# A nanobody against an actinomycete plastocyanin-like domain

The target is a plastocyanin-like domain-containing protein from Actinomycetes.

Target sequence: MGELTSIGYNGQPLRPPFRPVSPPEPVLVDLTALFPREPHRTGRYHPHGLQMHKVVNGTLSCWGLCEQGDWWGLVTYDISYGPKRKAVTHWVPAWTLKRT

Starting nanobody, numbered sequentially along the chain: QVQLVESGGGLVQPGGSLRLSCAASGFTISTYVLGWFRQDPGKEREFVAALNGIFGETAYADSVKGRFTISRDNAKNTLYLQMNNPKPEDTAVYYCARQRRSSRYLGIEYFDYWGQGTQVTVSS

Co-folded model of the target and the binder:
């Protein structure tokens, strides 16, 4: 029997879906994992385009369990677009994050 | 590239102890769920223990509770299985595994990367 899916990791009941992180924790967000680029694409590099093909510094404020049973993190980070920066706050899968 | 490399297997006497190691590379264990499975020849792999790298929470198969302990060292990016008071029925190839997603579920289908295995033999 290779499955223990009806209970928590240590035999405890399932915890609530939100686990706040207070104060928010610094985290690396791998945008290349979150938004993978297709192989073999051609075209010019646009230095003022959205800077998406990188790992960025962000903050993690909450862990949440999704409807399929996977953990996600609520993160905030900046995306650069030319001279501008825009903060993004959204849920991302845990595996796209690296803790420092 | 994701790699898991087990070590520390060997011959152990009943009632002794043995510590298995699983060195992980290509990912950081602190955001993944990892586990140990074992397999006798001709049988299916069976769950032994798991650790949620996010919170440090653990789960064990009933057959090993109280005898085996899963742990980790984040600085070494390494997972451990401490096998205390092993029995002849614990003889198997032991595999380290990582889930594709950090899921609450521990079915074998949730584990996508596997090490080569390390043999543990408990003498009779």
């Amino acid at each position: 029997m290779g499955e223990l899916t009806s209970i928590g990791y240590n035999g405890q009941p399932l915890r609530p879906p939100f686990r706040p992180v207070s104060p928010p924790e610094p985290v690396l967000v791998d945008l290349t994992a979150l938004f993978p680029r297709e192989p073999h694409r051609t075209g010019r590099y646009h230095p003022h385009g959205l800077q998406m093909h990188k790992v960025v510094n962000g903050t993690l404020s909450c862990w949440g369990l999704c409807e399929q049973g996977d953990w996600w993190g609520l993160v905030t980070y900046d995306i650069s677009y030319g001279p501008k920066r825009k903060a993004v706050t959204h849920w991302v899968p845990a595996w796209t994050l690296k803790r420092t | 590239q994701v790699q898991l490399v087990e070590s520390g297997g060997g011959l152990v006497q009943p009632g002794g102890s043995l510590r298995l190691s699983c060195a992980a590379s290509g990912f950081t264990i602190s955001t993944y769920v990892l586990g140990w499975f074992r397999q006798d020849p001709g049988k299916e792999r069976e769950f032994v223990a798991a650790l949620n790298g996010i919170f440090g929470e653990t789960a064990y198969a009933d057959s090993v509770k109280g005898r085996f302990t899963i742990s980790r060292d984040n600085a070494k990016n390494t997972l451990y299985l401490q096998m205390n008071n092993p029995k002849p029925e614990d003889t198997a190839v032991y595999y380290c595994a990582r889930q594709r997603r950090s899921s609450r579920y521990l079915g074998i289908e949730y584990f996508d990367y596997w090490g080569q295995g390390t043999q543990v033999t408990v003498s009779s």

All structures and outcomes here are computed, judged from the predicted interface rather than measured.

## CDR2 and the neighbouring loops

Round 1, Y32W/F55Y/Y105D, underperforms the starting design in silico. Binder Y32 originally lies against target W95 and hydrogen-bonds to its backbone, F55 rests on target R19, W63 and W71, and Y105 only grazes the surface. The variant cannot be placed reliably, so its new contacts are unknown. The starting design remains the parent sequence, which changes only when a variant beats it.

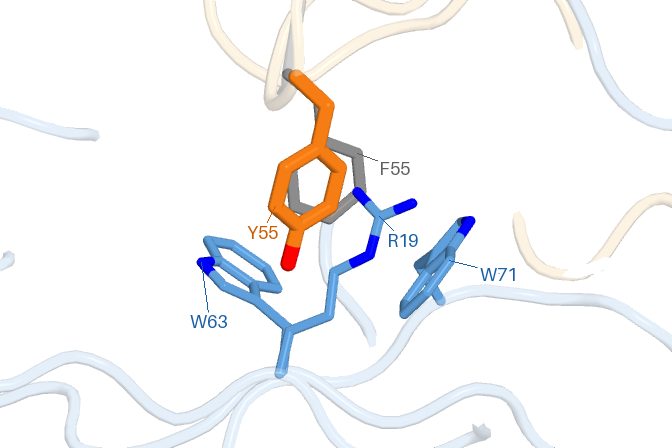
F55Y overlaid on the parent pose near target R19, W63 and W71, with the old side chain gray, the new one orange and target residues blue. Throughout, dashed lines are the polar contacts of just the one model drawn; the description keeps to bonds found in a majority of the models.

In round 2, V33L/F55Q comes out behind in the prediction. Binder V33 has no consistent contact to lose, whereas glutamine at 55 replaces a ring suited to the target's tryptophans with a polar amide. That may be the cost, but the pose is too uncertain to tell.

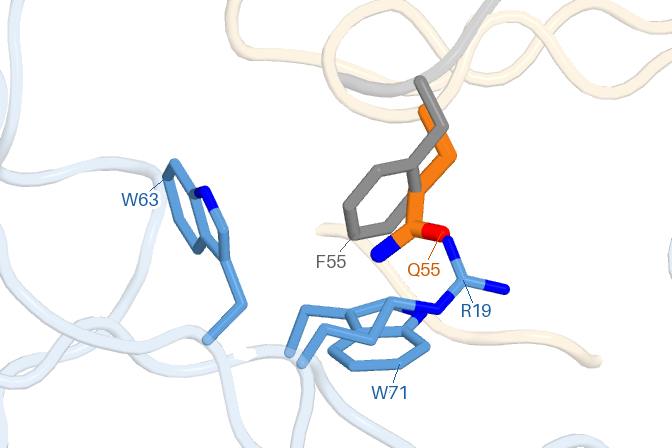
F55Q overlaid on the parent pose, with target R19, W63 and W71.

Round 3's F55M/L106M is predicted to impair binding. Methionine keeps both sites hydrophobic, yet no dependable complex emerges. Greasiness alone may not replace the shape of binder F55, or of L106 against target Y9.

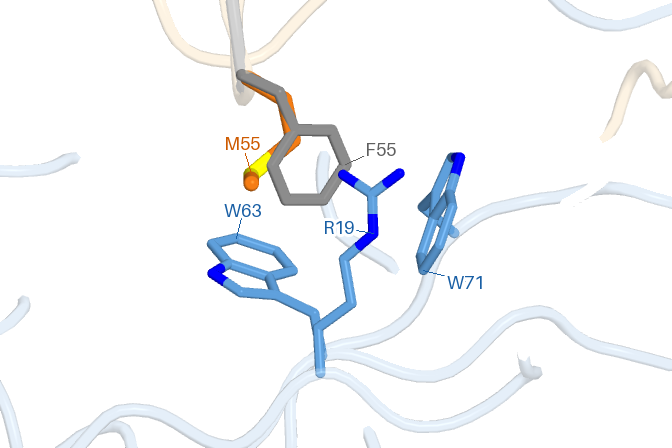
F55M overlaid on the parent pose beside target R19, W63 and W71.

With T58L/A59R in round 4, the modelled interaction gets weaker. Neither original CDR2 residue steadily touches the target and the variant's placement is uncertain, so contacts offer no explanation.

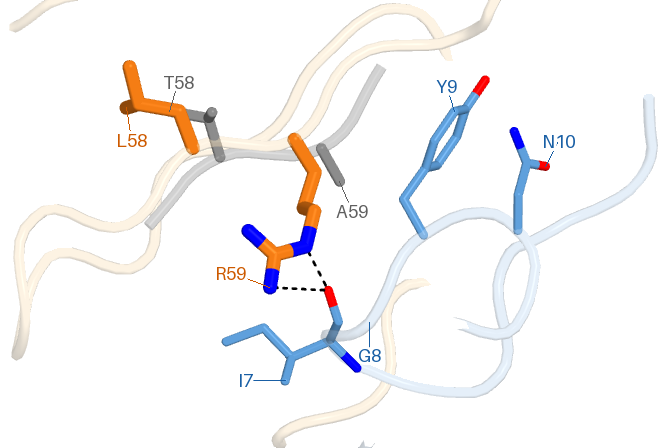
T58L and A59R, with target I7, G8, Y9 and N10.

Round 5 tries N52M/R104W, which underperforms in silico. Binder N52 only brushes target W71, but R104 lies along target L14, L65 and G69 and shares a backbone hydrogen bond with G69. A rigid indole may fit badly where the flexible arginine lay, though no reliable pose confirms this.

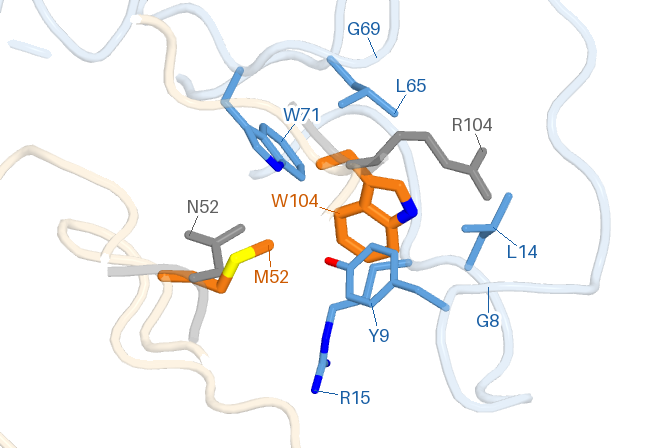
N52M and R104W, with target G8, Y9, L14, R15, L65, G69 and W71.

F55M/S103R/Y105T comes out behind in the prediction in round 6, again without a trustworthy pose. Besides removing the ring at binder position 55, it puts a long cation in place of S103, which hydrogen-bonds to the backbone of target G69.

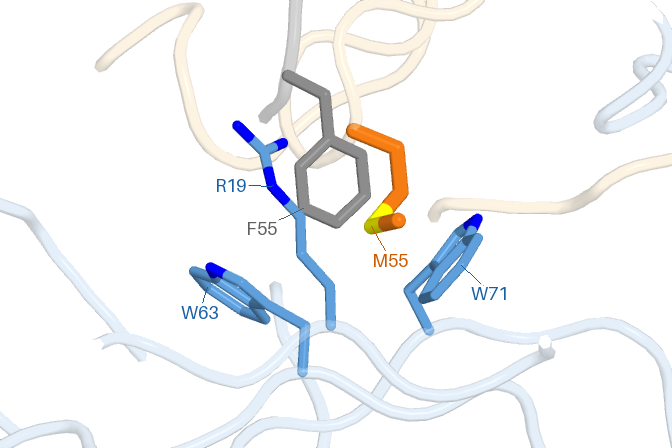
F55M beside target R19, W63 and W71.

Round 7, A59T/S103R, is also predicted to impair binding and leaves the complex unresolved. Since binder A59 makes no steady contact, suspicion falls on crowding at 103, although alanine 59 could matter indirectly.

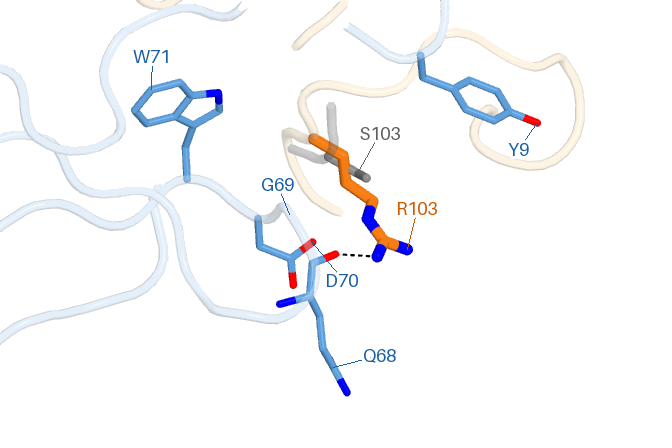
S103R, with target Y9, Q68, G69, D70 and W71.

## CDR1 and the target's C-terminal strand

In round 8, S30D/T31I comes out far ahead in the prediction and becomes the parent sequence. The pose shifts. Binder S30 hardly reached target R99, whereas D30 lies against it and hydrogen-bonds to it through the binder backbone. I31 keeps the contact with R99 but gives up threonine's packing and hydrogen bond with target L97. An acid suits the arginine's charge and isoleucine its aliphatic stem, but the gain belongs to the pair.

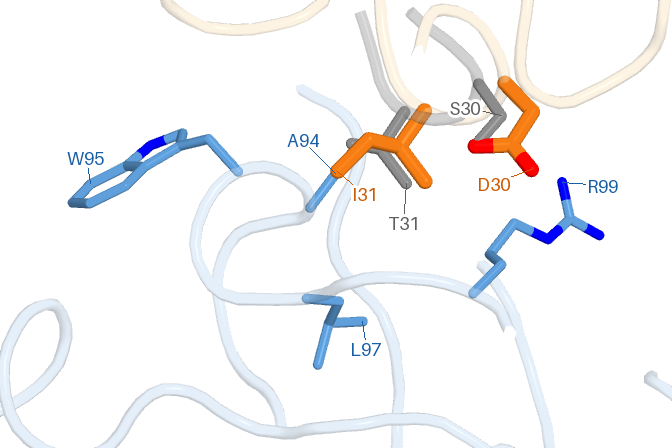
S30D and T31I, with target A94, W95, L97 and R99.

## CDR3 and the patch around target D70

Round 9's S102P/L106F/Y110R outperforms the parent sequence in silico and is carried forward. Binder P102 keeps the backbone hydrogen bond with target W71 and adds contact with W95, perhaps while stiffening the loop. F106 meets target T5, where leucine met Y9, and binder Y105 settles against target G69. Position 110, previously disengaged, now forms a salt bridge with target D70, as binder R101 loses its own. The target's acid thus changes partners.

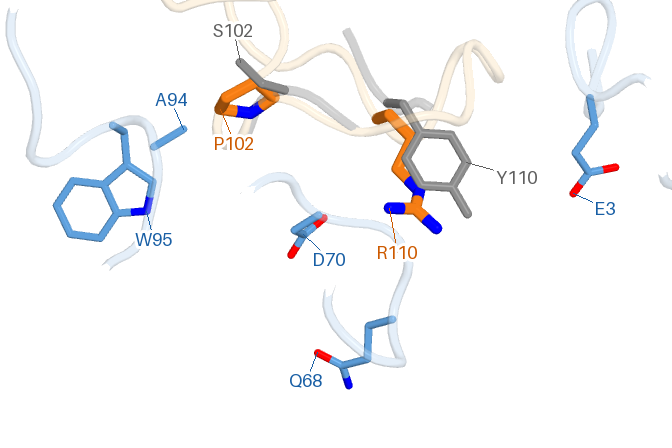
S102P and Y110R, with target E3, Q68, D70, A94 and W95.

The modelled interaction gets much weaker with F55M/S103V/Y105D in round 10. These mutations remove the binder's ring at 55, the hydroxyl at 103 and the tyrosine now lying against target Y9 and G69. Without a credible pose, their effects cannot be separated.

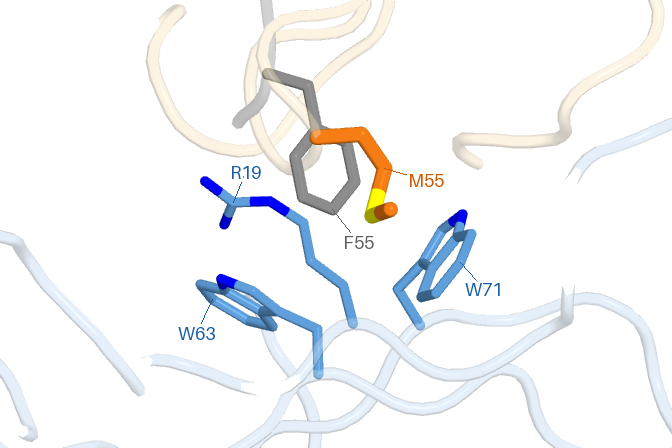
F55M, with target R19, W63 and W71.

## The CDR loops from target R19 to R99

Round 11, Y32D/G53T, is predicted to improve binding and becomes the parent sequence. Binder D32 gives up tyrosine's contact with target W95, while T53 makes a backbone hydrogen bond to target R99, which glycine only skimmed. Binder D30 gains a salt bridge with R99 and a hydrogen bond to its backbone, and I31 reaches target L97. Binder P102 loses target W95 and S103 loses its bond to target G69, so the closer grip on R99 seems to outweigh several losses.

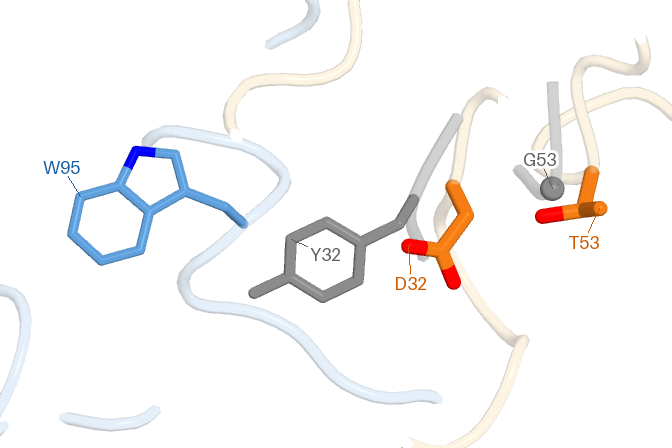
Y32D and G53T, with target W95.

In round 12, D30V/F55L/R100I falls far behind in the prediction. Binder V30 still touches target R99 but makes neither the salt bridge nor the hydrogen bonds, and binder T53 and I54 lose their bonds to it too. L55 keeps target R19 and W71 but misses W63, while position 100 stays marginal. The unravelling around R99 is a plausible cause.

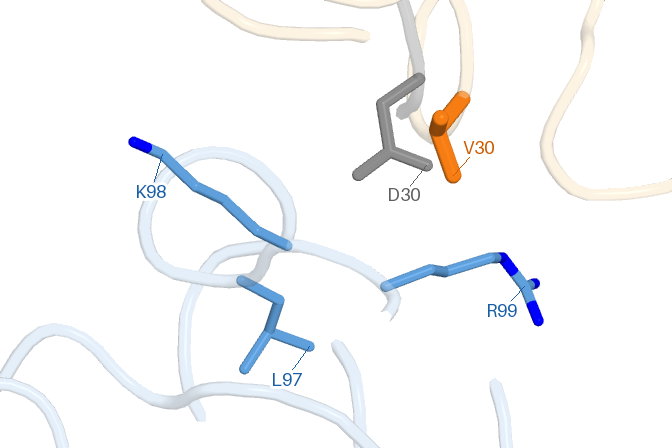
D30V, with target L97, K98 and R99.

Round 13's S103E/G107D underperforms by a wide margin in silico, with no reliable placement. Binder S103 sits against target D70, so glutamate there could be repelled, though every replacement tried at 103 is also bulkier than serine. Binder G107 has no steady contact but may help the loop turn.

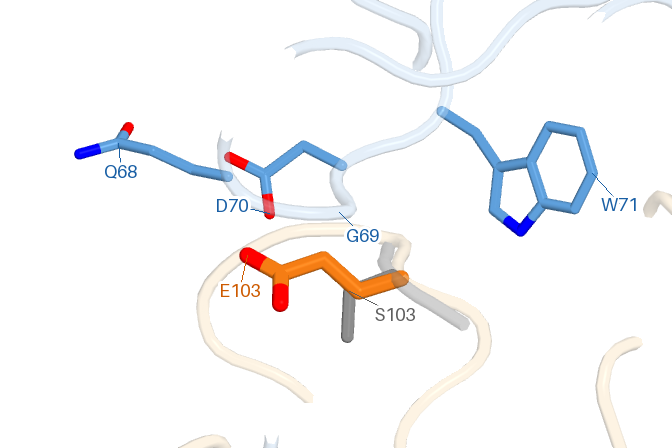
S103E overlaid on the parent pose, with target Q68, G69, D70 and W71.

D30S/F106I/R110Y, in round 14, is predicted to impair binding severely. Binder S30 keeps the hydrogen bonds to target R99 but loses the packing and salt bridge, and Y110 lets go of target Q68 and D70. Binder I106 picks up target G2, E3 and L4, R101 regains its salt bridge to D70, and P102 and S103 add contacts. These gains do not compensate, suggesting that the charges at 30 and 110 matter, singly or together.

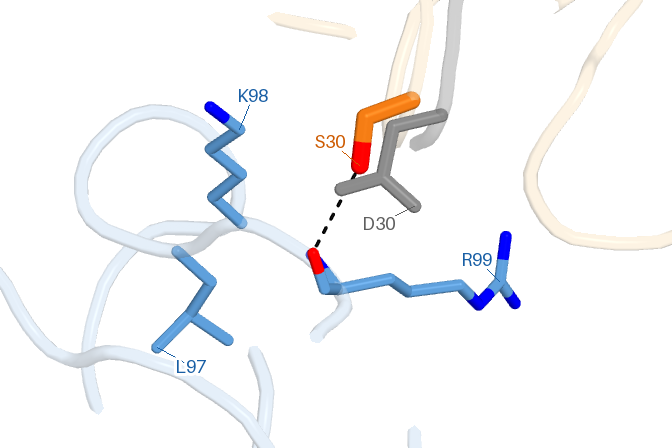
D30S, with target L97, K98 and R99.

With A59L/R100S in round 15, the modelled interaction gets far weaker and the pose becomes uncertain. Binder A59 has no steady contact and R100 only brushes target W95, so the contacts do not account for this.

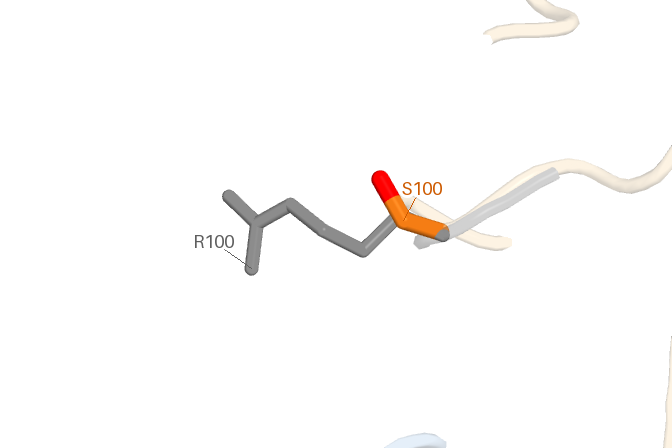
R100S overlaid on the parent pose, with no target residue close enough to draw.

Round 16, T53V/I54Q, comes out well behind in the prediction. Valine is threonine's size, yet binder position 53 loses its backbone bond to target R99. Q54 still reaches target W63 and hydrogen-bonds to R99 but leaves W71, and binder I31 slips off target A94. A polar amide is probably a poor cover for the tryptophans.

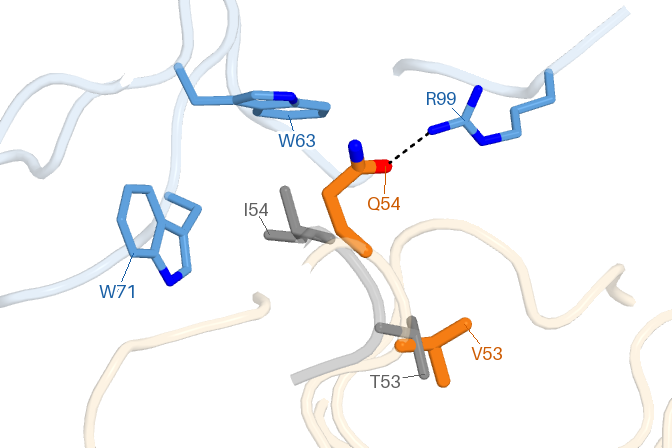
T53V and I54Q, with target W63, W71 and R99.

In round 17, I31M/F55E strongly underperforms in silico. Binder M31 retains target W63, L97 and R99 but loses isoleucine's contacts with A94 and K98. E55 forms salt bridges with target R15 and R19 but leaves W63, while binder E57 loses its bridge to R19 and P102 regains target W95. The new acid seems partly to duplicate E57's role at the expense of aromatic packing.

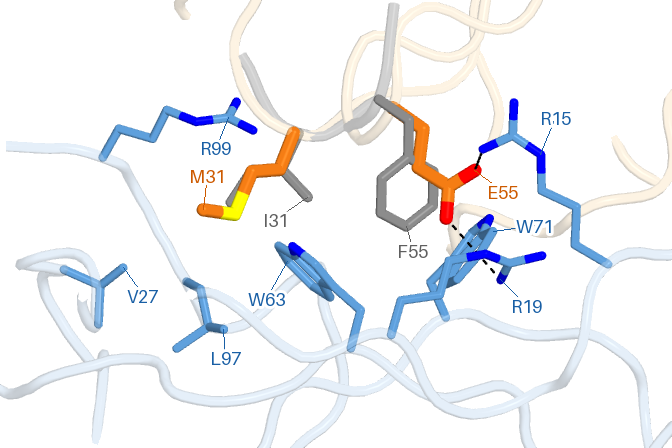
I31M and F55E, with target R15, R19, V27, W63, W71, L97 and R99.

Round 18's A59R/R101Y is predicted to impair binding greatly. Binder R101 now lies against target W95, an arrangement tyrosine may not reproduce. The variant cannot be placed with confidence, however, and every variant altering binder A59 has fared poorly despite its lack of steady contacts.

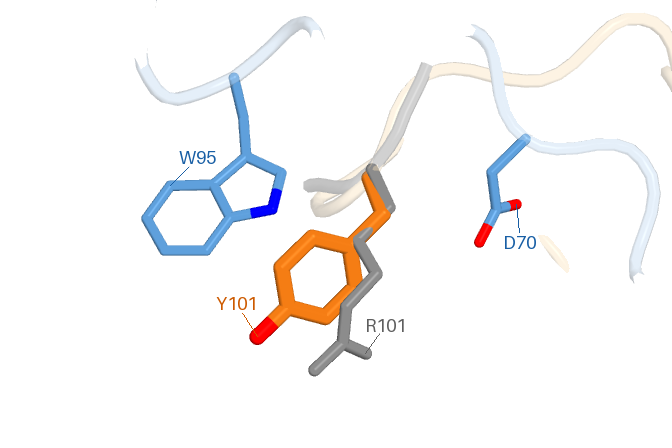
R101Y overlaid on the parent pose, with target D70 and W95.

F55S/E109G, in round 19, makes the modelled interaction much weaker and yields no dependable pose. Serine is probably too small to span target R19, W63 and W71 as binder F55 does. Binder E109 has no steady contact, but glycine there could loosen CDR3.

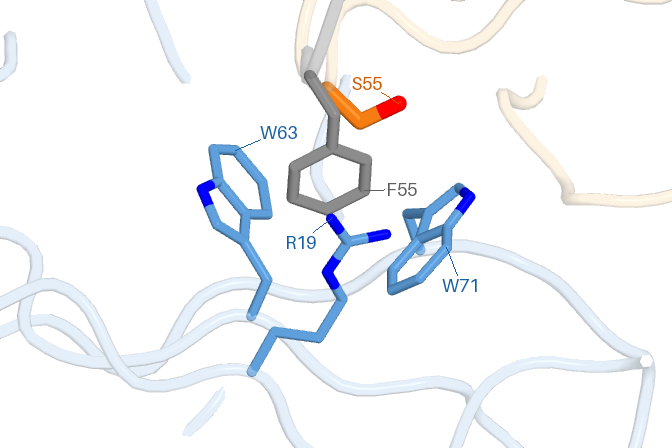
F55S overlaid on the parent pose, with target R19, W63 and W71.

## The whole interface

The best design is the round 11 variant, carrying S30D/T31I/Y32D/G53T/S102P/L106F/Y110R. It comes out far ahead of the start in the prediction, with a confidently modelled interface.

Final sequence: QVQLVESGGGLVQPGGSLRLSCAASGFTIDIDVLGWFRQDPGKEREFVAALNTIFGETAYADSVKGRFTISRDNAKNTLYLQMNNPKPEDTAVYYCARQRRPSRYFGIERFDYWGQGTQVTVSS

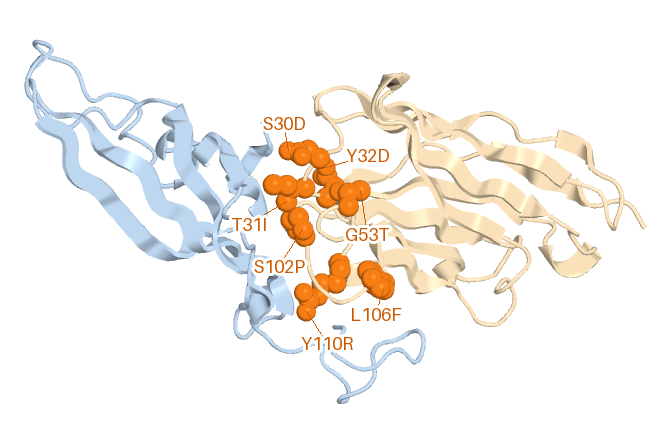
The final complex, with the target pale blue, the binder pale orange and side chains that differ from the start as orange spheres.

The predictions favor a binder that surrounds target R99, with aspartate at 30, a branched hydrophobe at 31 and backbone hydrogen bonds from T53 and I54. Target W63 and W71 suit nonpolar cover from binder I54 and F55, with E57 alongside to pair with target R15 and R19. In CDR3, the favored arrangement has binder R101 against target W95, P102 and R104 bonding backbone to backbone with target W71 and G69, a small residue at 103, Y105 against G69, and R110 pairing with target D70.

The predictions argue against replacing binder F55, enlarging S103, putting a polar residue at 54 or removing the charges at 30 and 110. Even positions with little contact, such as 59 and 100, cannot be assumed free to change. Because mutations always came in groups, these preferences are inferences from combinations.